Binder design against a putative PBP/GOBP family protein from Cimicomorpha

Target sequence, possibly one domain of the protein: MAHFKKVICTLTVLFLALVSGYKEELRATMKSCKNGQDVTDAEIEEFMKPLIPKTDEEKCLMACVFKAFNVIDNGHYDPKIALAVASDLMKNEPEKLQKIKNIIDHCGDDVPRKMDNECELASEIMQCVVKYEREVGIA

Starting minibinder sequence: SIRARVREFLEAVREDTGDEELVRKLEEMFDRAFDAADELRAEAAAESGGGGDEAGAEAVELRAMKILLNALRDVMPELREYMREKARQ

Co-folded model of the target and the binder:
Amino acid sequence: MAHFKKVICTLTVLFLALVSGYKEELRATMKSCKNGQDVTDAEIEEFMKPLIPKTDEEKCLMACVFKAFNVIDNGHYDPKIALAVASDLMKNEPEKLQKIKNIIDHCGDDVPRKMDNECELASEIMQCVVKYEREVGIA
Amino acid sequence: SIRARVREFLEAVREDTGDEELVRKLEEMFDRAFDAADELRAEAAAESGGGGDEAGAEAVELRAMKILLNALRDVMPELREYMREKARQ
Repeated sequence: MAHFKKVICTLTVLFLALVSGYKEELRATMKSCKNGQDVTDAEIEEFMKPLIPKTDEEKCLMACVFKAFNVIDNGHYDPKIALAVASDLMKNEPEKLQKIKNIIDHCGDDVPRKMDNECELASEIMQCVVKYEREVGIA
Repeated sequence: SIRARVREFLEAVREDTGDEELVRKLEEMFDRAFDAADELRAEAAAESGGGGDEAGAEAVELRAMKILLNALRDVMPELREYMREKARQ
């Protein structure tokens, strides 16, 4: 019987609360990286997609977020840390995690491990990620 | 709060199923996620050098929120399996 109406309702509310909380933490991180400037909903949606940053401002914002995750540190890209962060984010999706591991492994070869310009380093990381995502079909 | 929403969900599971074993299992899954999120925060605090690292602190909270969202994703197949078993009876 369809006796799970309350379960479905409360599950939906919980899901929406978690997604909203996640977006608000991302907004706070990005705002901190913009020296307290407001972050638009469009900027949040763009960052949640694997997109190549187009402007210097976008590149530097992404670099700052990668630094907040320790993926970039003092011009160094650390693919082991990138994998650790991805593992936290995707631990319940082992097929996607394997695909991300493959992307990070390839990008460890293609992305410079050191660049003086951290903003360009972040752009290089995303260019590689988007290239291999298209080839392996990660959703 | 997320804890309040989890509590409401677990109560709804109890009301709709009457199955205390299911409720306890789901509660444990969420409790493990809350503990993992707290441990992540504790590790980050121990590593933090302080001083103007607000983006790092918010990135820690972002990862913590993802742990909780992943726990919900774990819960969904448990419910789907339970509902499938009930439909067979």

Every structure and outcome here is a computed prediction of the interface, and none is a laboratory measurement.

1. The starting design is the first template. Its Asp16 (helix 1) touches target His3, Phe4 and Val7 and hydrogen-bonds to the backbone of Lys6 and Val7, while its Lys66 (helix 3) meets target Tyr22 and Leu89. What do D16E and K66L do together? Predicted binding is essentially unchanged, so the template stays. Glu16 trades His3 for Lys6 and also reaches the Lys5 backbone, and Leu66 keeps lysine's partners. Both seem to fill the old roles.

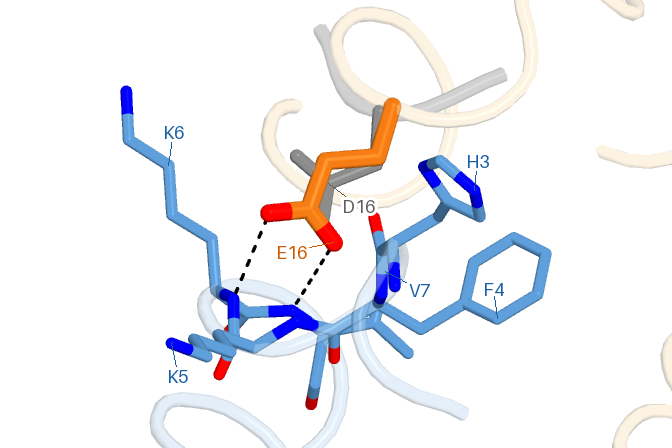
D16E beside target His3 through Val7, with the old side chain gray, the new one orange and target residues blue. These views use one predicted model apiece and draw its polar contacts as dashes; the text counts only contacts that most of the models share.

2. Binder Ala59, in helix 3, rests on target Ala68 and Phe69 and makes a backbone hydrogen bond to Thr29. How does A59R fare? It is predicted to destabilize the complex. Arg59 retains only Ala68, and binder residues 58 and 66 lose target Thr29 and Leu89, respectively. A long side chain probably keeps this end of the helix from settling close.

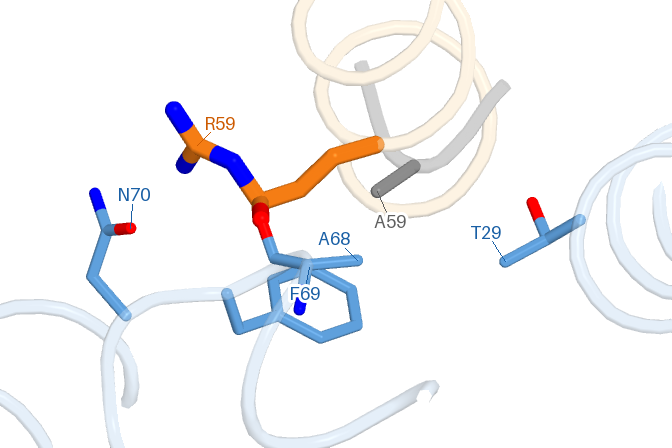
A59R with target Thr29, Ala68, Phe69 and Asn70.

3. Binder Ile67, in helix 3, has no steady contact with the target. Does I67R matter? The result is a large predicted loss, and the mutant cannot be placed on the target with confidence. The contacts offer no explanation.

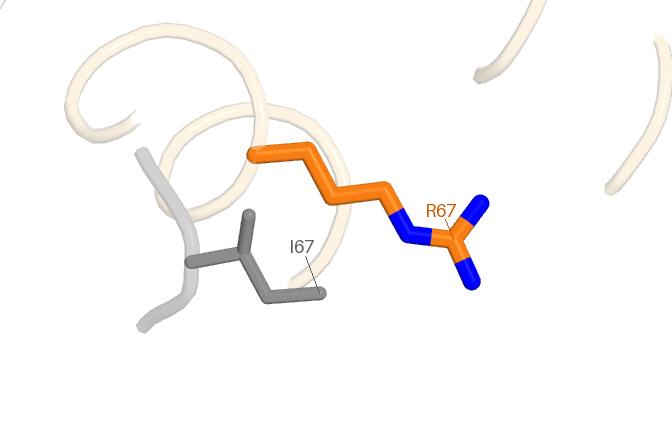
I67R, with no target residue near enough to be drawn.

4. In binder helix 3, Leu72 lies against target Leu11, Leu14, Phe15 and Leu18, and Leu79 against Val7. What follows from L72G with L79V? The pair is predicted to be severely damaging, and no reliable binding arrangement emerges. Glycine removes a hydrophobic side chain and tends to loosen helices, which makes it a plausible cause, but the shorter Val79 may contribute.

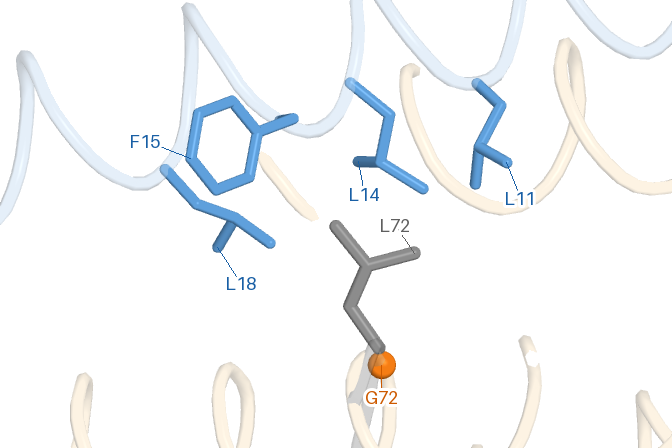
L72G with target Leu11, Leu14, Phe15 and Leu18, the mutant laid onto the template's pose.

5. In the same helix, Leu62 contacts target Tyr22, Glu25, Leu26 and Phe69, while Asn70 grazes target Asp88, Leu89, Lys91 and Asn92. What is the effect of L62A with N70L? Predicted binding is weaker. Ala62 no longer reaches Leu26 or Phe69, and Leu70 settles on Leu89. An underfilled hydrophobic patch is a likely reason, though the substitutions are not tested separately.

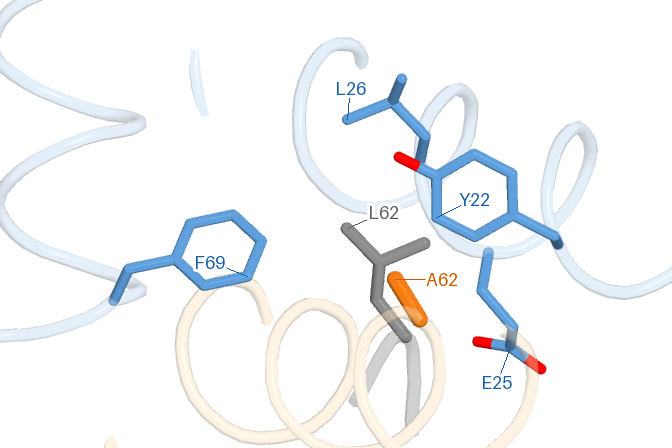
L62A with target Tyr22, Glu25, Leu26 and Phe69.

6. Binder Glu58 touches target Ala28 and Thr29, a helical turn from Leu62 and its patch around target Tyr22. How do E58A and L62F compare with the template? They bring a large predicted gain, and this mutant becomes the template. Ala58 keeps glutamate's partners, while Phe62 keeps leucine's and adds target Leu89. Binder Glu61 also no longer has its charge close to target Glu25. Fuller hydrophobic packing and less acid near Glu25 may both help, so neither substitution earns sole credit.

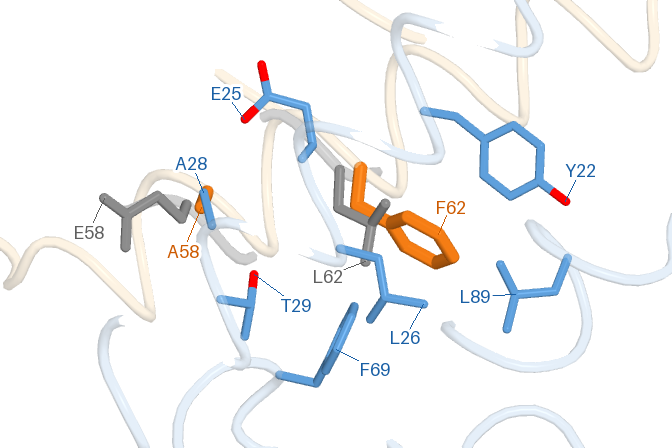
L62F and E58A with target Tyr22, Glu25, Leu26, Ala28, Thr29, Phe69 and Leu89.

7. Binder Lys66 now touches only target Leu89. What does K66A do? This mutant is a better predicted binder and is carried forward as the template. Ala66 contacts both Tyr22 and Leu89. A nonpolar group may suit these neighbors better than lysine, although leucine brings no gain in mutant 1, so losing the charge is an incomplete explanation.

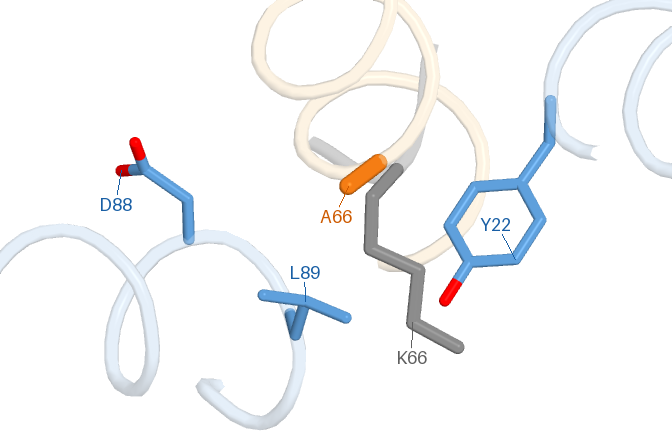
K66A with target Tyr22, Asp88 and Leu89.

8. Binder Leu69, in helix 3, sits against target Phe15, Leu18 and Val19. Does L69I make a difference? It is predicted to be tolerated, without displacing the template. Ile69 keeps Leu18 and exchanges the others for Tyr22, apparently an even hydrophobic trade.

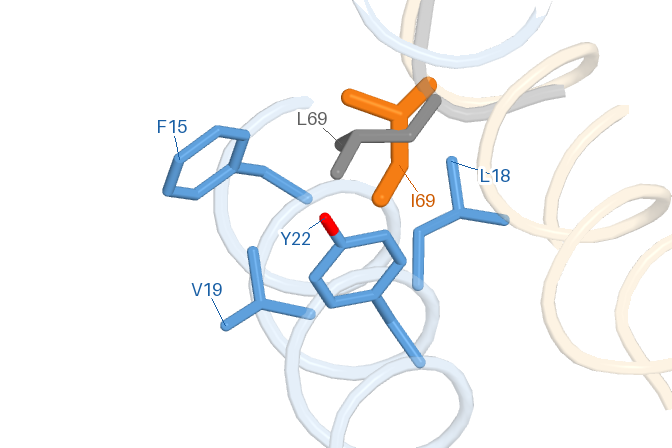
L69I with target Phe15, Leu18, Val19 and Tyr22.

9. Binder Asp16 still touches target His3, Phe4 and Val7 and bonds to the Lys6 and Val7 backbone. What does D16E do alone? Predicted binding holds level, and aspartate stays. Glu16 again leaves His3, leans on Lys6 and adds a bond to the Lys5 backbone. Either acid can probably accept hydrogen bonds from the exposed amides where the target helix begins.

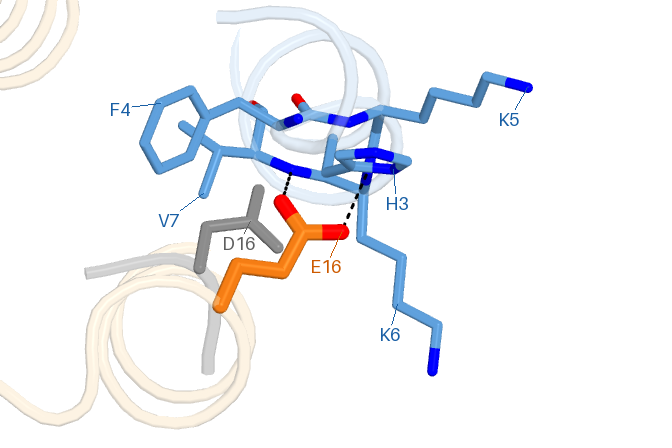
D16E with target His3, Phe4, Lys5, Lys6 and Val7.

10. Binder Asp74, in helix 3, only brushes target Asn92. How does D74T fare? The predicted effect is negligible, and the template is kept. Thr74 has no steady partner, and binder Asn70 also loses Asn92, suggesting that this polar edge contributes little.

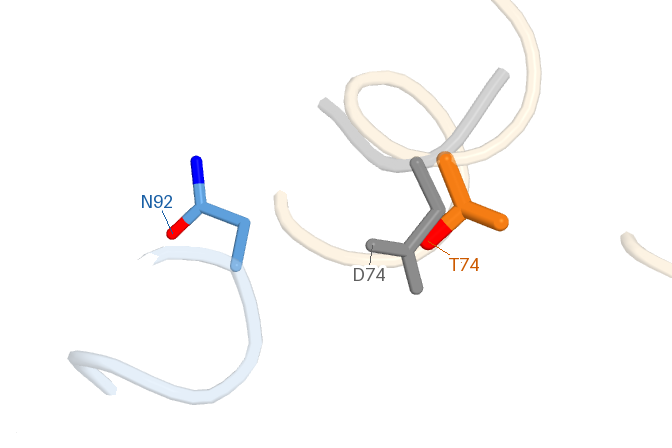
D74T with target Asn92.

11. Binder Glu61, in helix 3, lies against target Glu25, while Asp16 and Leu69 meet the target around Val7 and Leu18, respectively. What happens when D16E, E61K and L69I are combined? Predicted binding is much weaker. Lys61 forms a salt bridge with Glu25, but binder Ala58 leaves target Ala28 and Thr29, and Ala59 loses its Thr29 hydrogen bond. Glu16 and Ile69 sit much as they do singly, where each is neutral, so suspicion falls on E61K or on the combination. The new charge pair may come at the cost of shifting the helix.

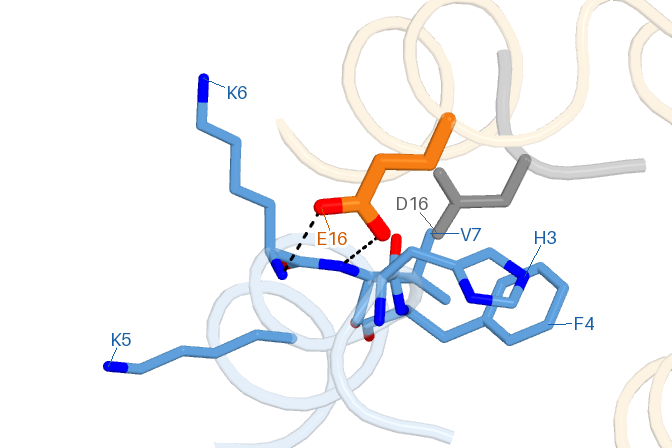
D16E with target His3, Phe4, Lys5, Lys6 and Val7.

12. Binder Ala12, in helix 1, faces target Lys6, Val7 and Thr10. What comes of A12W? The substitution is predicted to be damaging. Trp12 has the same partners, but binder Glu15 loses its salt bridge to Lys6, Asp16 its bond to the Lys6 backbone, and Arg5 its contact with target Leu14. The bulky ring probably pushes the helices apart.

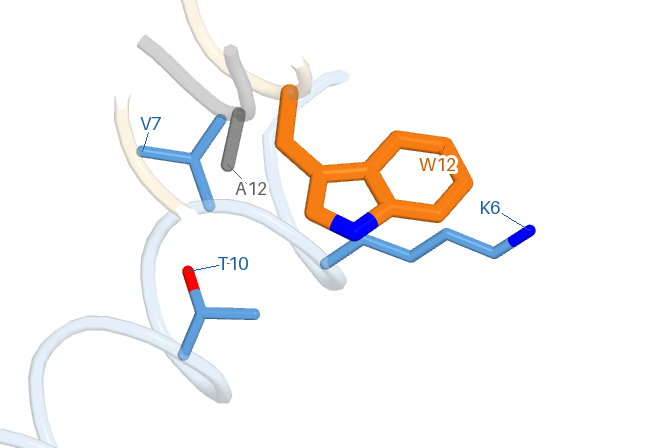
A12W with target Lys6, Val7 and Thr10.

13. In binder helix 3, Phe62 contacts target Tyr22, Glu25, Leu26, Phe69 and Leu89, Ile67 now touches Asp88, and Arg73 touches Asn92. What do F62I, I67L and R73K do together? There is no appreciable predicted gain or loss, and the template remains. Ile62 gives up only Leu89, Leu67 and Lys73 keep their predecessors' partners, and binder Ala59 loses its Thr29 bond. Position 62 seems to need hydrophobic bulk more than an aromatic ring, though compensation is possible.

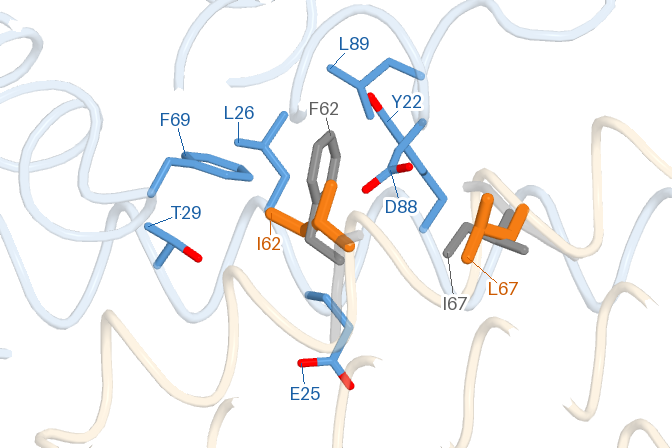
F62I and I67L with target Tyr22, Glu25, Leu26, Thr29, Phe69, Asp88 and Leu89.

14. Binder Val13 (helix 1) rests on target Val7, and Lys86 (helix 3) skims target Phe4. How do V13I and K86M fare? They are predicted to be tolerated but are not adopted. Ile13 stays on Val7 and Met86 engages Phe4, while binder Thr17 loses Phe4 and Leu79 loses Val7. The added packing may simply replace what is displaced.

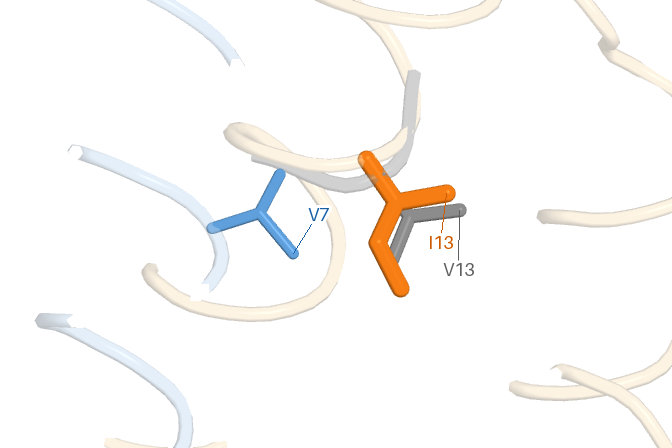
V13I with target Val7.

15. In binder helix 3, Ala66 touches target Tyr22 and Leu89, and Tyr82 touches Phe4. What is the effect of A66L with Y82E? The predicted stability of the complex hardly moves, leaving the template in place. Leu66 adds target Asp88, Glu82 has no steady contact, and binder Asp74 gains a salt bridge to target Lys91. Either both positions are permissive or their effects cancel.

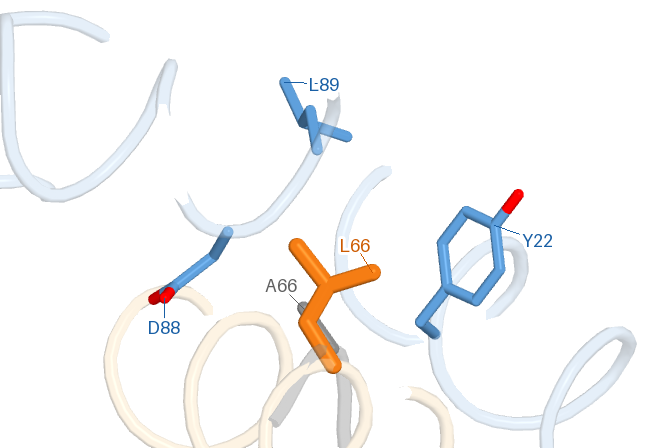
A66L with target Tyr22, Asp88 and Leu89.

16. Binder Phe9 (helix 1) lies on target Thr10, Leu11 and Leu14, Ala12 on Lys6, Val7 and Thr10, and Glu61 on Glu25. What follows from F9Y, A12L and E61Q? The mutant is a far poorer predicted binder, with no trustworthy placement on the target. Crowding at position 12 would agree with mutant 12, but a hydroxyl among leucines or the change at 61 could also be responsible.

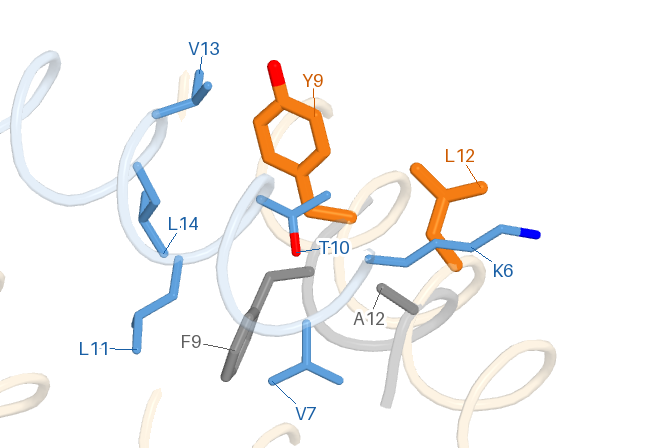
F9Y and A12L with target Lys6, Val7, Thr10, Leu11, Val13 and Leu14, the mutant laid onto the template's pose.

17. Binder Glu54, at the start of helix 3, makes only glancing contact with target Ser32. Does E54K alter anything? Predicted binding is about the same, and the template stands. Lys54 is just as marginal, so its charge probably matters little.

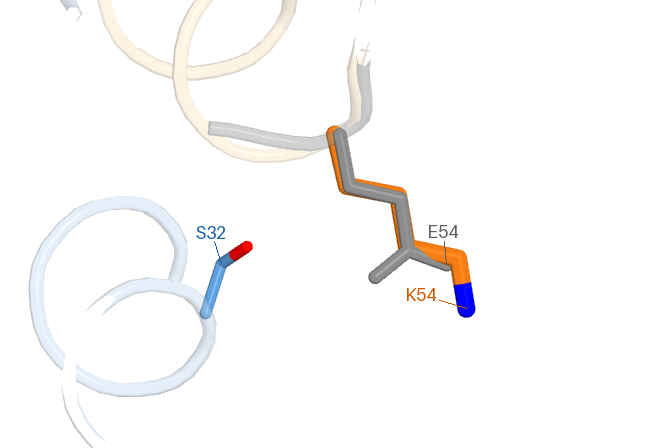
E54K with target Ser32.

18. In binder helix 3, Gly56 grazes target Ala68, Ile67 touches Asp88, and Leu72 contacts Leu11, Leu14, Phe15 and Leu18. How do G56Q, I67R and L72V fare together? They are predicted to be advantageous, and the mutant becomes the template. Gln56 remains peripheral, Arg67 forms a salt bridge with Asp88, and Val72 keeps Leu14 and Phe15. Binder Met76 moves from target Leu11 to Phe15, and Ala66 loses its contacts. The salt bridge may help, as may replacing glycine in a helix, but no substitution is isolated. I67R alone is a large predicted loss in the starting design, where position 67 has no steady partner, so its effect seems to depend on context.

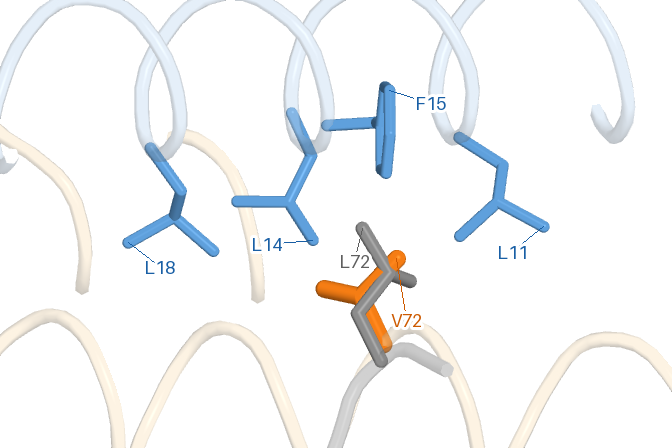
L72V with target Leu11, Leu14, Phe15 and Leu18.

Mutant 18 is the best design overall, carrying G56Q, E58A, L62F, K66A, I67R and L72V. Its interface is confidently modelled, and its predicted binding is much stronger than the starting design's.

Final sequence: SIRARVREFLEAVREDTGDEELVRKLEEMFDRAFDAADELRAEAAAESGGGGDEAQAAAVEFRAMARLLNAVRDVMPELREYMREKARQ

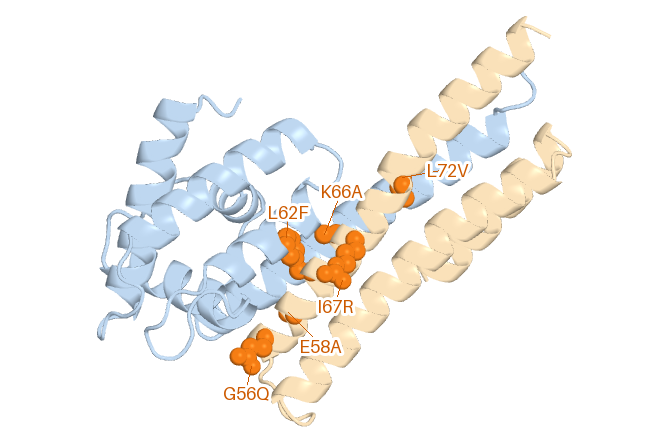
The whole final complex, with the target pale blue, the binder pale orange and side chains that differ from the start as orange spheres.

The predictions favor hydrophobic coverage of the target's helical face from Val7 to Leu18, supplied by binder Ile2, Val6, Phe9, Val13, Phe30, Leu68, Leu69, Val72, Met76 and Leu79, though many of these are never varied. They also favor a sizable hydrophobic side chain at binder position 62, against target Tyr22, Leu26 and Phe69. Alanine suits binder positions 12 and 59, where the chains approach closely. It is favored over lysine at 66 and is part of the largest gain at 58.

Around this core, the favored design pairs binder Glu15 with target Lys6, puts an acid at 16 against the target backbone, and sets Arg63 and Arg67 against target Asp88. Binder positions 54 and 74 appear permissive. The predictions argue against bulk at 12 or 59 and, less directly, against alanine at 62, glycine at 72 and replacing Glu61. They favor a new salt bridge only when the surrounding interface holds together.